The binder covered a mixed surface on NADH dehydrogenase from Bacteroidota, where helices, strands and loops placed hydrophobic side chains among polar and charged ones. The target sequence may represent just one domain of the enzyme.

Target: MAEKIEITICLGSSCFSRGNGKALKAINAFLEENKLKDKVFFHGELCTGNCAKGPILKVEDKLYEEVDPDSVVEILNGVFGLV

Starting antibody Fv: VH: QVQLVQSGAEVKKPGSSVKVSCKASGYTEDYDFMHWVRQAPGQGLEWIGYIWLFNDDTEYNQKFKDKATITADESTNTAYMELSSLRSEDTAVYYCARQRGDIYYWGQGTLVTVSS VL: DIQMTQSPSTLSASVGDRVTITCSASSSVNELHWYQQKPGKAPKLLIYTASNLASGVPARFSGSGSGTEFTLTISSLQPDDFATYYCHQVSSKPFTFGQGTKVEVK

Predicted starting complex, target first:
């Protein structure tokens, strides 16, 4: 019964080099700005099994491919019902 | 640059435990991963597990999940690996490796010798 | 577990030779790295994600391959290149290494 949402970001060499290092910072800033840090379990992962389609972000059971710093913010806005 | 300095060599008896430290200096990031890898004498490399330094989340090679415990102390920039119930086959050089994307920094290794 | 098998296990070569080492995976991998290790030293990353040269690594090193078959090439072997080389997959846990290829003086 965790009320928290699981968010996983791929930080393996391929995903990191394609922009997930920057996406990580965007996610962290988003969670801080919206006071959402206590509502998520945020995980770093070195391989999600989908690195060829990276950068990868996973929210609960849903996998998002080819993300970037802007699209991860859009995804999280949708997840938390923000505009 | 990051530099990793590991604790010194240990000689242990079977059944005991050991805690190896890995202190980082230089430019570190809290989203780095700290891996532990071992190499038995004359043998290849074996991945033990990692800790994600951002939130201390850990992952283990199933072979080591009841053998190794990986922790970190952010205030001292030091990661630890404790090995329990040591056996002679645990004799190896143990390395820490700090990963930031495609960049890897390695410690100098710590020899743990388990002998009766 | 994904098994990584290197060939050859030992390779005798002379300075200036072109050296080729192969790595076969028991199932498909998409994060494959190559390491160099000298006696008494920690491994050093050479190639990440099959084909990308790590920072500070000489251009004579290159990597290729995908899926289950990967190759490390040293275009003109130098005295500093006599070492053991390992492939390492970071695609499926547990992350595994090849058994190593020792490149030694002919």
């Amino acid at each position: 019964m965790a009320e928290k949402i699981e968010i996983t970001i791929c930080l393996g060499s391929s995903c990191f080099s394609r922009g997930n290092g920057k996406a990580l910072k965007a996610i962290n800033a988003f969670l801080e700005e919206n006071k959402l840090k206590d509502k998520v379990f945020f995980h770093g992962e070195l391989c999600t099994g989908n690195c060829a389609k990276g950068p990868i972000l996973k929210v609960e059971d849903k996998l998002y491919e080819e993300v970037d710093p802007d699209s991860v913010v859009e995804i999280l806005n949708g997840v938390f019902g923000l505009v | 640059q990051v530099q990793l300095v590991q604790s010194g060599a240990e000689v242990k008896k079977p059944g005991s435990s050991v805690k190896v430290s890995c202190k980082a200096s230089g430019y570190t990031e809290d989203y780095d991963f700290m891996h532990w890898v071992r190499q038995a004498p004359g043998q290849g490399l074996e991945w033990i597990g990692y800790i994600w330094l951002f939130n201390d989340d850990t992952e283990y090679n199933q072979k080591f999940k009841d053998k190794a415990t990986i922790t970190a102390d952010e205030s001292t920039n030091t990661a630890y690996m404790e090995l329990s119930s040591l056996r002679s086959e645990d004799t190896a050089v143990y390395y820490c490796a700090r990963q930031r994307g495609d960049i890897y920094y390695w410690g100098q290794g710590t020899l743990v010798t388990v002998s009766s | 577990d994904i098994q990584m098998t290197q060939s050859p296990s030992t390779l005798s070569a002379s300075v200036g030779d072109r050296v080729t080492i192969t790595c076969s995976a028991s199932s498909s991998v998409n994060e494959l790295h190559w390491y160099q290790q000298k006696p008494g030293k920690a491994p050093k990353l050479l190639i990440y994600t099959a084909s990308n040269l790590a920072s500070g690594v000489p251009a004579r090193f290159s990597g290729s391959g995908s899926g289950t078959e990967f190759t490390l090439t040293i275009s003109s072997l130098q005295p500093d290149d006599f070492a053991t080389y390992y492939c390492h997959q970071v695609s499926s846990k547990p992350f595994t290494f090849g058994q190593g290829t020792k490149v030694e003086v002919k």

Every structure and binding effect described here came from prediction, not measurement. Binder residues are marked HC (heavy chain) or LC (light chain), and unmarked residues belong to the target. Numbering is sequential along each chain.

At the start, HC F33, HC Y50, HC Q99, LC V90 and LC F95 surrounded the target's L46. HC W52 lay against L11, L24, H43 and G44, and LC K93 formed a salt bridge with E45.

Round 1 tried HC D57P in CDR-H2, where the aspartate hydrogen-bonded to H43. Computationally, the mutant bound comparably to the starting Fv, which remained the working design. Proline only grazed H43, suggesting that the hydrogen bond contributed little.

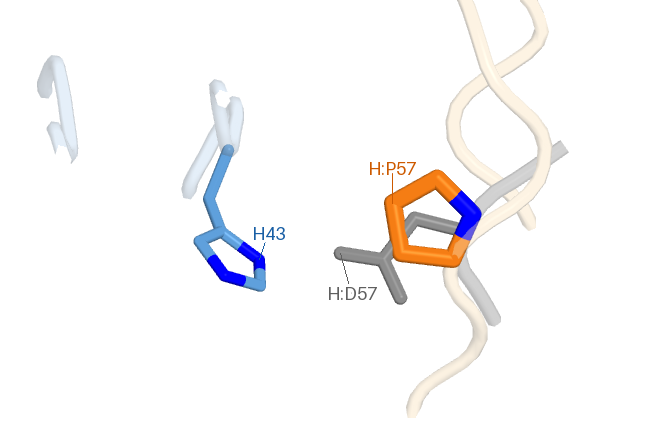
HC D57P beside H43, with the old side chain gray, the new one orange and target residues blue. Only one of the repeated predictions is pictured each time, with dashes for its possible hydrogen bonds; the text follows the consensus of the predictions, so the two can differ.

Round 2 made LC N30S in CDR-L1, where asparagine brushed C47, G49, N50 and C51. Swapped into the working design, it did not appreciably alter predicted binding and was not kept. Serine still skimmed C47 and C51, so one marginal contact apparently replaced another.

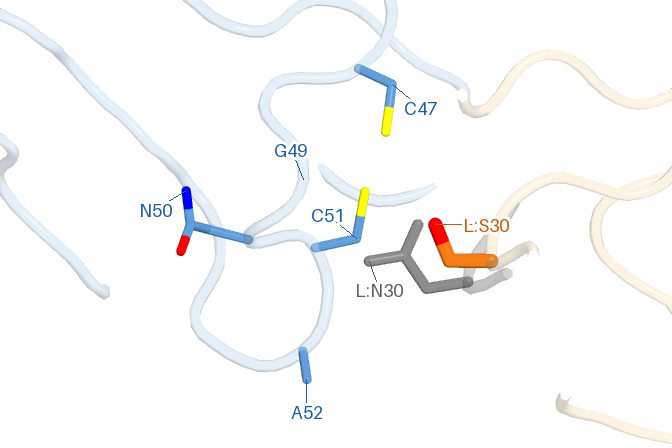
LC N30S near target C47, G49, N50 and C51.

Round 3 combined HC R100N in CDR-H3 with LC V90K and LC F95R in CDR-L3. The original arginine rested on F16, and the valine and phenylalanine on L46. The combination greatly weakened predicted affinity and was dropped. No reliable bound arrangement emerged. Burying charges beside a leucine was plausibly costly, although no mutation was tested alone.

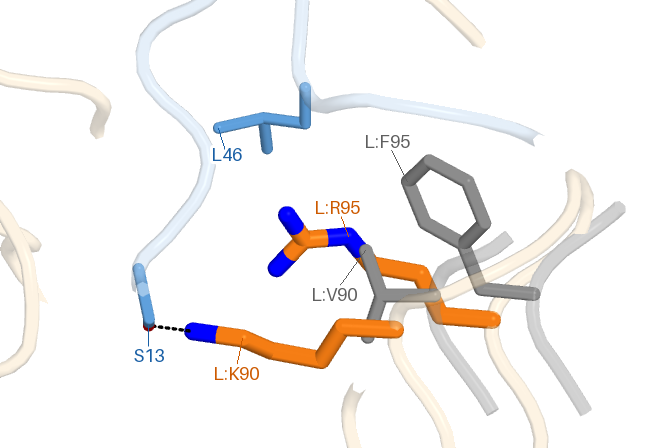
LC V90K and LC F95R with target S13 and L46.

Round 4 introduced HC F33V, HC F54V and HC D57S. In CDR-H1, HC F33 contacted L11, G44 and L46; in CDR-H2, HC F54 met N28 and F42, and HC D57 bonded to H43. The variant was predicted to be far less able to bind and was discarded. It could not be placed with confidence, but valine at HC 33 may have been too short to cover the leucines.

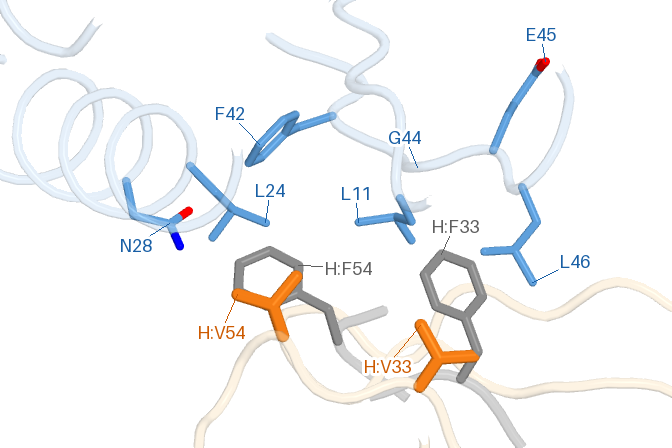
HC F33V and HC F54V with target L11, N28, F42, G44 and L46.

Round 5 tested HC N55V, replacing a CDR-H2 asparagine that hydrogen-bonded to the backbone of F42. Computed binding was comparable, and the working design stood. Valine hardly reached F42, while LC E31 gained a hydrogen bond to S14. The lost bond was perhaps dispensable, or offset by the new one.

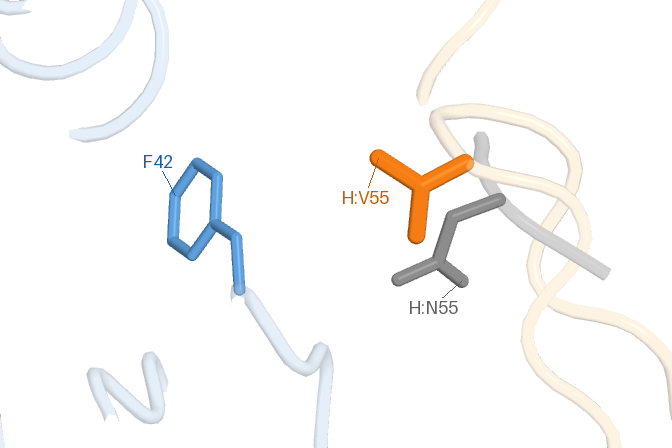
HC N55V beside target F42.

Round 6 made HC F54N, where the ring leaned on N28 and F42. The change boosted predicted binding and entered the working design. Asparagine hydrogen-bonded to N28, suggesting that this helical amide was better served by a polar partner than by a ring.

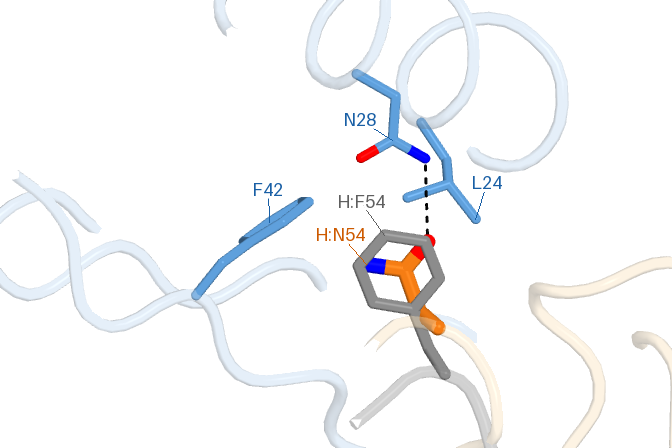
HC F54N with target L24, N28 and F42.

Round 7 paired HC Y31E in CDR-H1 with HC Q99N in CDR-H3. Tyrosine had lain against F16, L24 and K25, and glutamine against L46. The pair improved predicted affinity, and both were carried forward. HC E31 kept the L24 contact and formed a salt bridge with K25, while the shorter HC N99 only brushed L46. HC E29 also bridged to K25, and LC S91 met C47. Charge pairing around the lysine was a likely benefit, though the mutations were not separated.

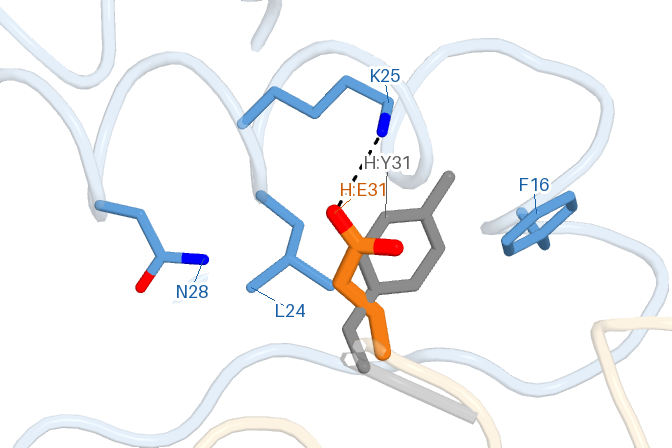
HC Y31E with target F16, L24 and K25.

Round 8 revisited the aspartate bonded to H43, with HC D57M. This variant was expected to be about as able to bind as the working design and was not adopted. Methionine lay against F41 and H43, LC E31 gained a hydrogen bond to the S13 backbone, and HC E59 approached the like-charged E45. Gains and losses may have cancelled.

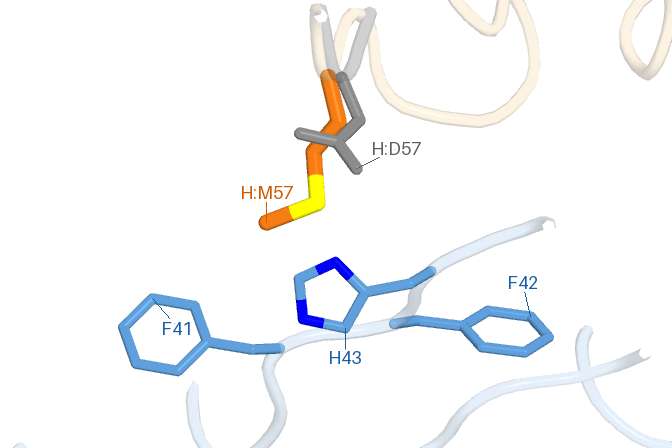
HC D57M with target F41, F42 and H43.

Round 9 combined HC N55W, at the residue bonded to the F42 backbone, with HC D102H, at a CDR-H3 residue then grazing S13. Computationally, the mutant bound less well than the working design and was set aside. Tryptophan hydrogen-bonded to N28 and contacted L31, K37, V40 and F42, while histidine skimmed S13 and S17. However, LC N30 and LC S91 lost their packing against C47, and HC E59 neared E45. The added bulk may have shifted the binder at the light chain's expense.

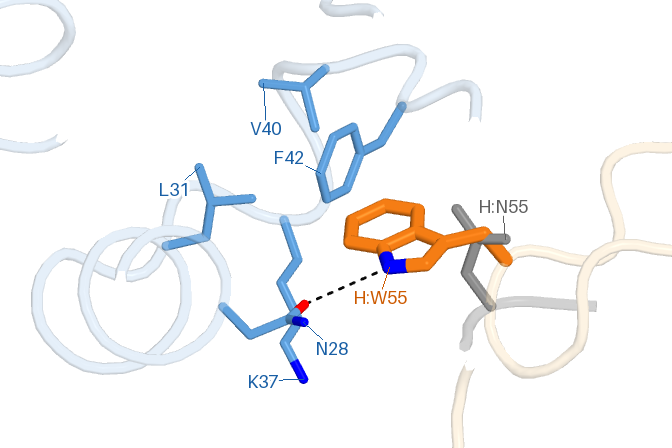
HC N55W among target N28, L31, K37, V40 and F42.

Round 10 brought together HC W52F, HC D57S and LC N30S. The CDR-H2 tryptophan spanned L11, L24, F42, H43 and G44, the aspartate bonded to H43, and the asparagine rested on C47. These changes severely impaired predicted binding and were rejected. No dependable complex was obtained. Since HC 57 and LC 30 had tolerated earlier single mutations, suspicion fell on the smaller ring at HC 52.

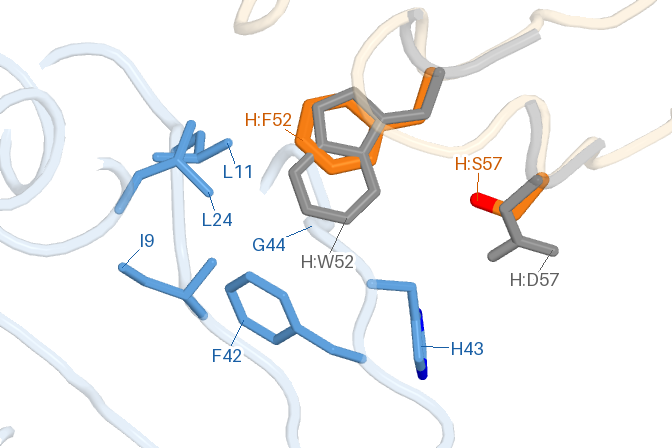
HC W52F and HC D57S with target L11, L24, F42, H43 and G44.

Round 11 combined HC E29Y, HC W52F and HC R100Y, altering a salt bridge partner of K25, the same tryptophan, and the arginine on F16. Predicted affinity weakened sharply, and the working design stood. The binder's placement was again uncertain. Losing tryptophan was a plausible shared cause, but the other mutations could also have mattered.

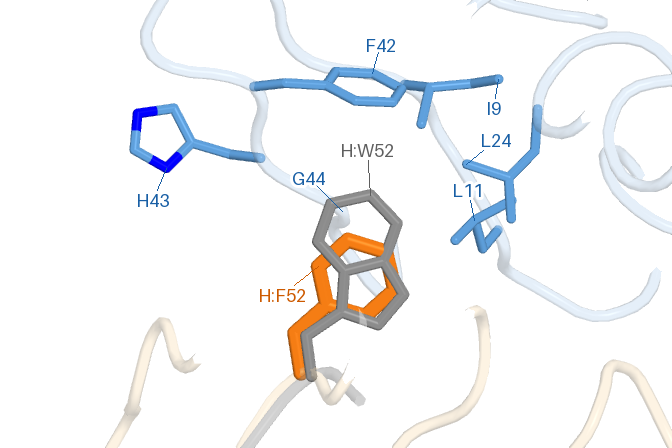
HC W52F with target I9, L11, L24, F42, H43 and G44.

Round 12 made HC E31D, HC D102P and HC I103S. Glutamate contacted L24 and bridged to K25, aspartate grazed S13, and the CDR-H3 isoleucine had no consistent target contact. The variant was predicted to be better able to bind and became the working design. HC D31 preserved the glutamate's interactions, HC P102 settled against S13 and F16, and HC S103 remained without a steady partner. LC E31 gained a hydrogen bond to the S13 backbone, although like charges drew together, HC E59 with E45 and HC R100 with K25. Proline may have added packing and stiffened the loop, but the credit belonged to the set.

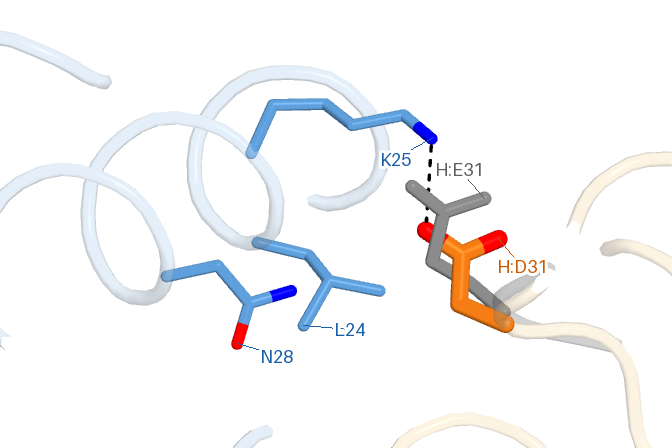
HC E31D with target L24, K25 and N28.

Round 13 tried HC E29D and HC N54A, at residues that bridged to K25 and hydrogen-bonded to N28, respectively. Computationally, this binder compared very unfavorably with the working design and was dropped. Aspartate kept the salt bridge, but alanine made no lasting contact. Among other shifts, HC Y50 lost a hydrogen bond to the G44 backbone and LC E31 its packing against G12. Leaving N28 without its partner seemed the likelier cause.

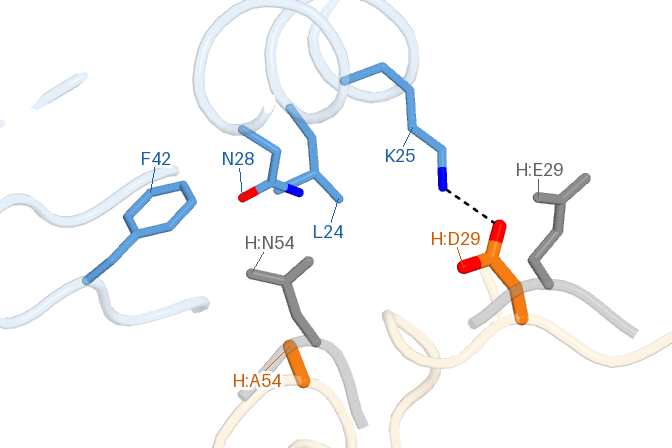
HC E29D and HC N54A with target L24, K25, N28 and F42.

Round 14 paired HC G101I with LC E31Y. The CDR-H3 glycine lightly touched L11, S13 and F16, while the CDR-L1 glutamate contacted G12, S13 and C47 and hydrogen-bonded to the side chain and backbone of S13. Swapped in, the pair greatly impaired predicted binding and was not kept. No trustworthy pose resulted, though either larger residue might have crowded the region around S13.

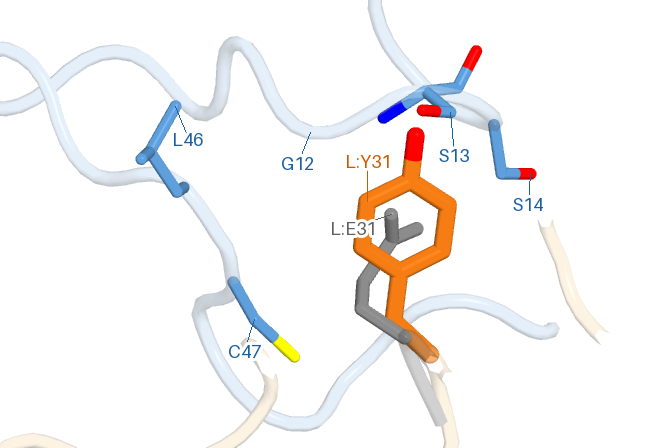
LC E31Y laid onto the earlier design's pose, with target G12, S13, S14 and C47.

Round 15 changed that glycine alone, beside L11, S13 and F16, with HC G101M. The mutation weakened predicted affinity substantially and was discarded. Methionine merely brushed S13, and HC E29 and HC D31 lost their salt bridges to K25. A side chain here probably altered the loop or displaced the binder, disturbing contacts elsewhere.

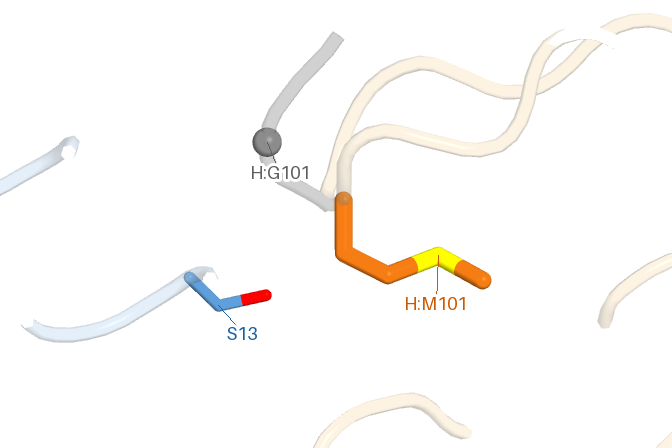
HC G101M near target S13, with the old binder laid onto the new pose.

The best design overall came from round 12 and was predicted to bind far better than the starting Fv. It carried HC Y31D, HC F54N, HC Q99N, HC D102P and HC I103S, with the light chain unchanged.

Final design: VH: QVQLVQSGAEVKKPGSSVKVSCKASGYTEDDDFMHWVRQAPGQGLEWIGYIWLNNDDTEYNQKFKDKATITADESTNTAYMELSSLRSEDTAVYYCARNRGPSYYWGQGTLVTVSS VL: DIQMTQSPSTLSASVGDRVTITCSASSSVNELHWYQQKPGKAPKLLIYTASNLASGVPARFSGSGSGTEFTLTISSLQPDDFATYYCHQVSSKPFTFGQGTKVEVK

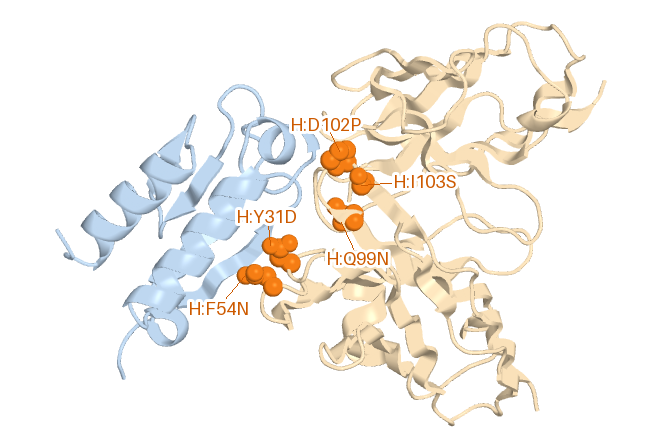
The whole final complex, with the target pale blue, the binder pale orange and side chains that differ from the start as orange spheres.

For this target, the predictions favored a hydrophobic center: tryptophan at HC 52 over L11, L24 and the F42 to G44 strand, with HC F33, HC Y50, LC V90 and LC F95 around L46. At the rim, they favored acidic side chains at HC 29 to 31 facing K25, asparagine at HC 54 for N28, and glutamate at LC 31 for S13. The preferred CDR-H3 kept glycine at HC 101, with HC R100 and HC P102 against F16. Of these preferences, only those at HC 54 and HC 101 were isolated by single mutations.

HC 57 and LC 30 tolerated the single substitutions tried, and HC 55 accepted valine. The predictions argued against bulk at HC 101 and, less directly, against shrinking the central aromatics, placing positive charges around L46, or putting large rings at HC 55 or LC 31.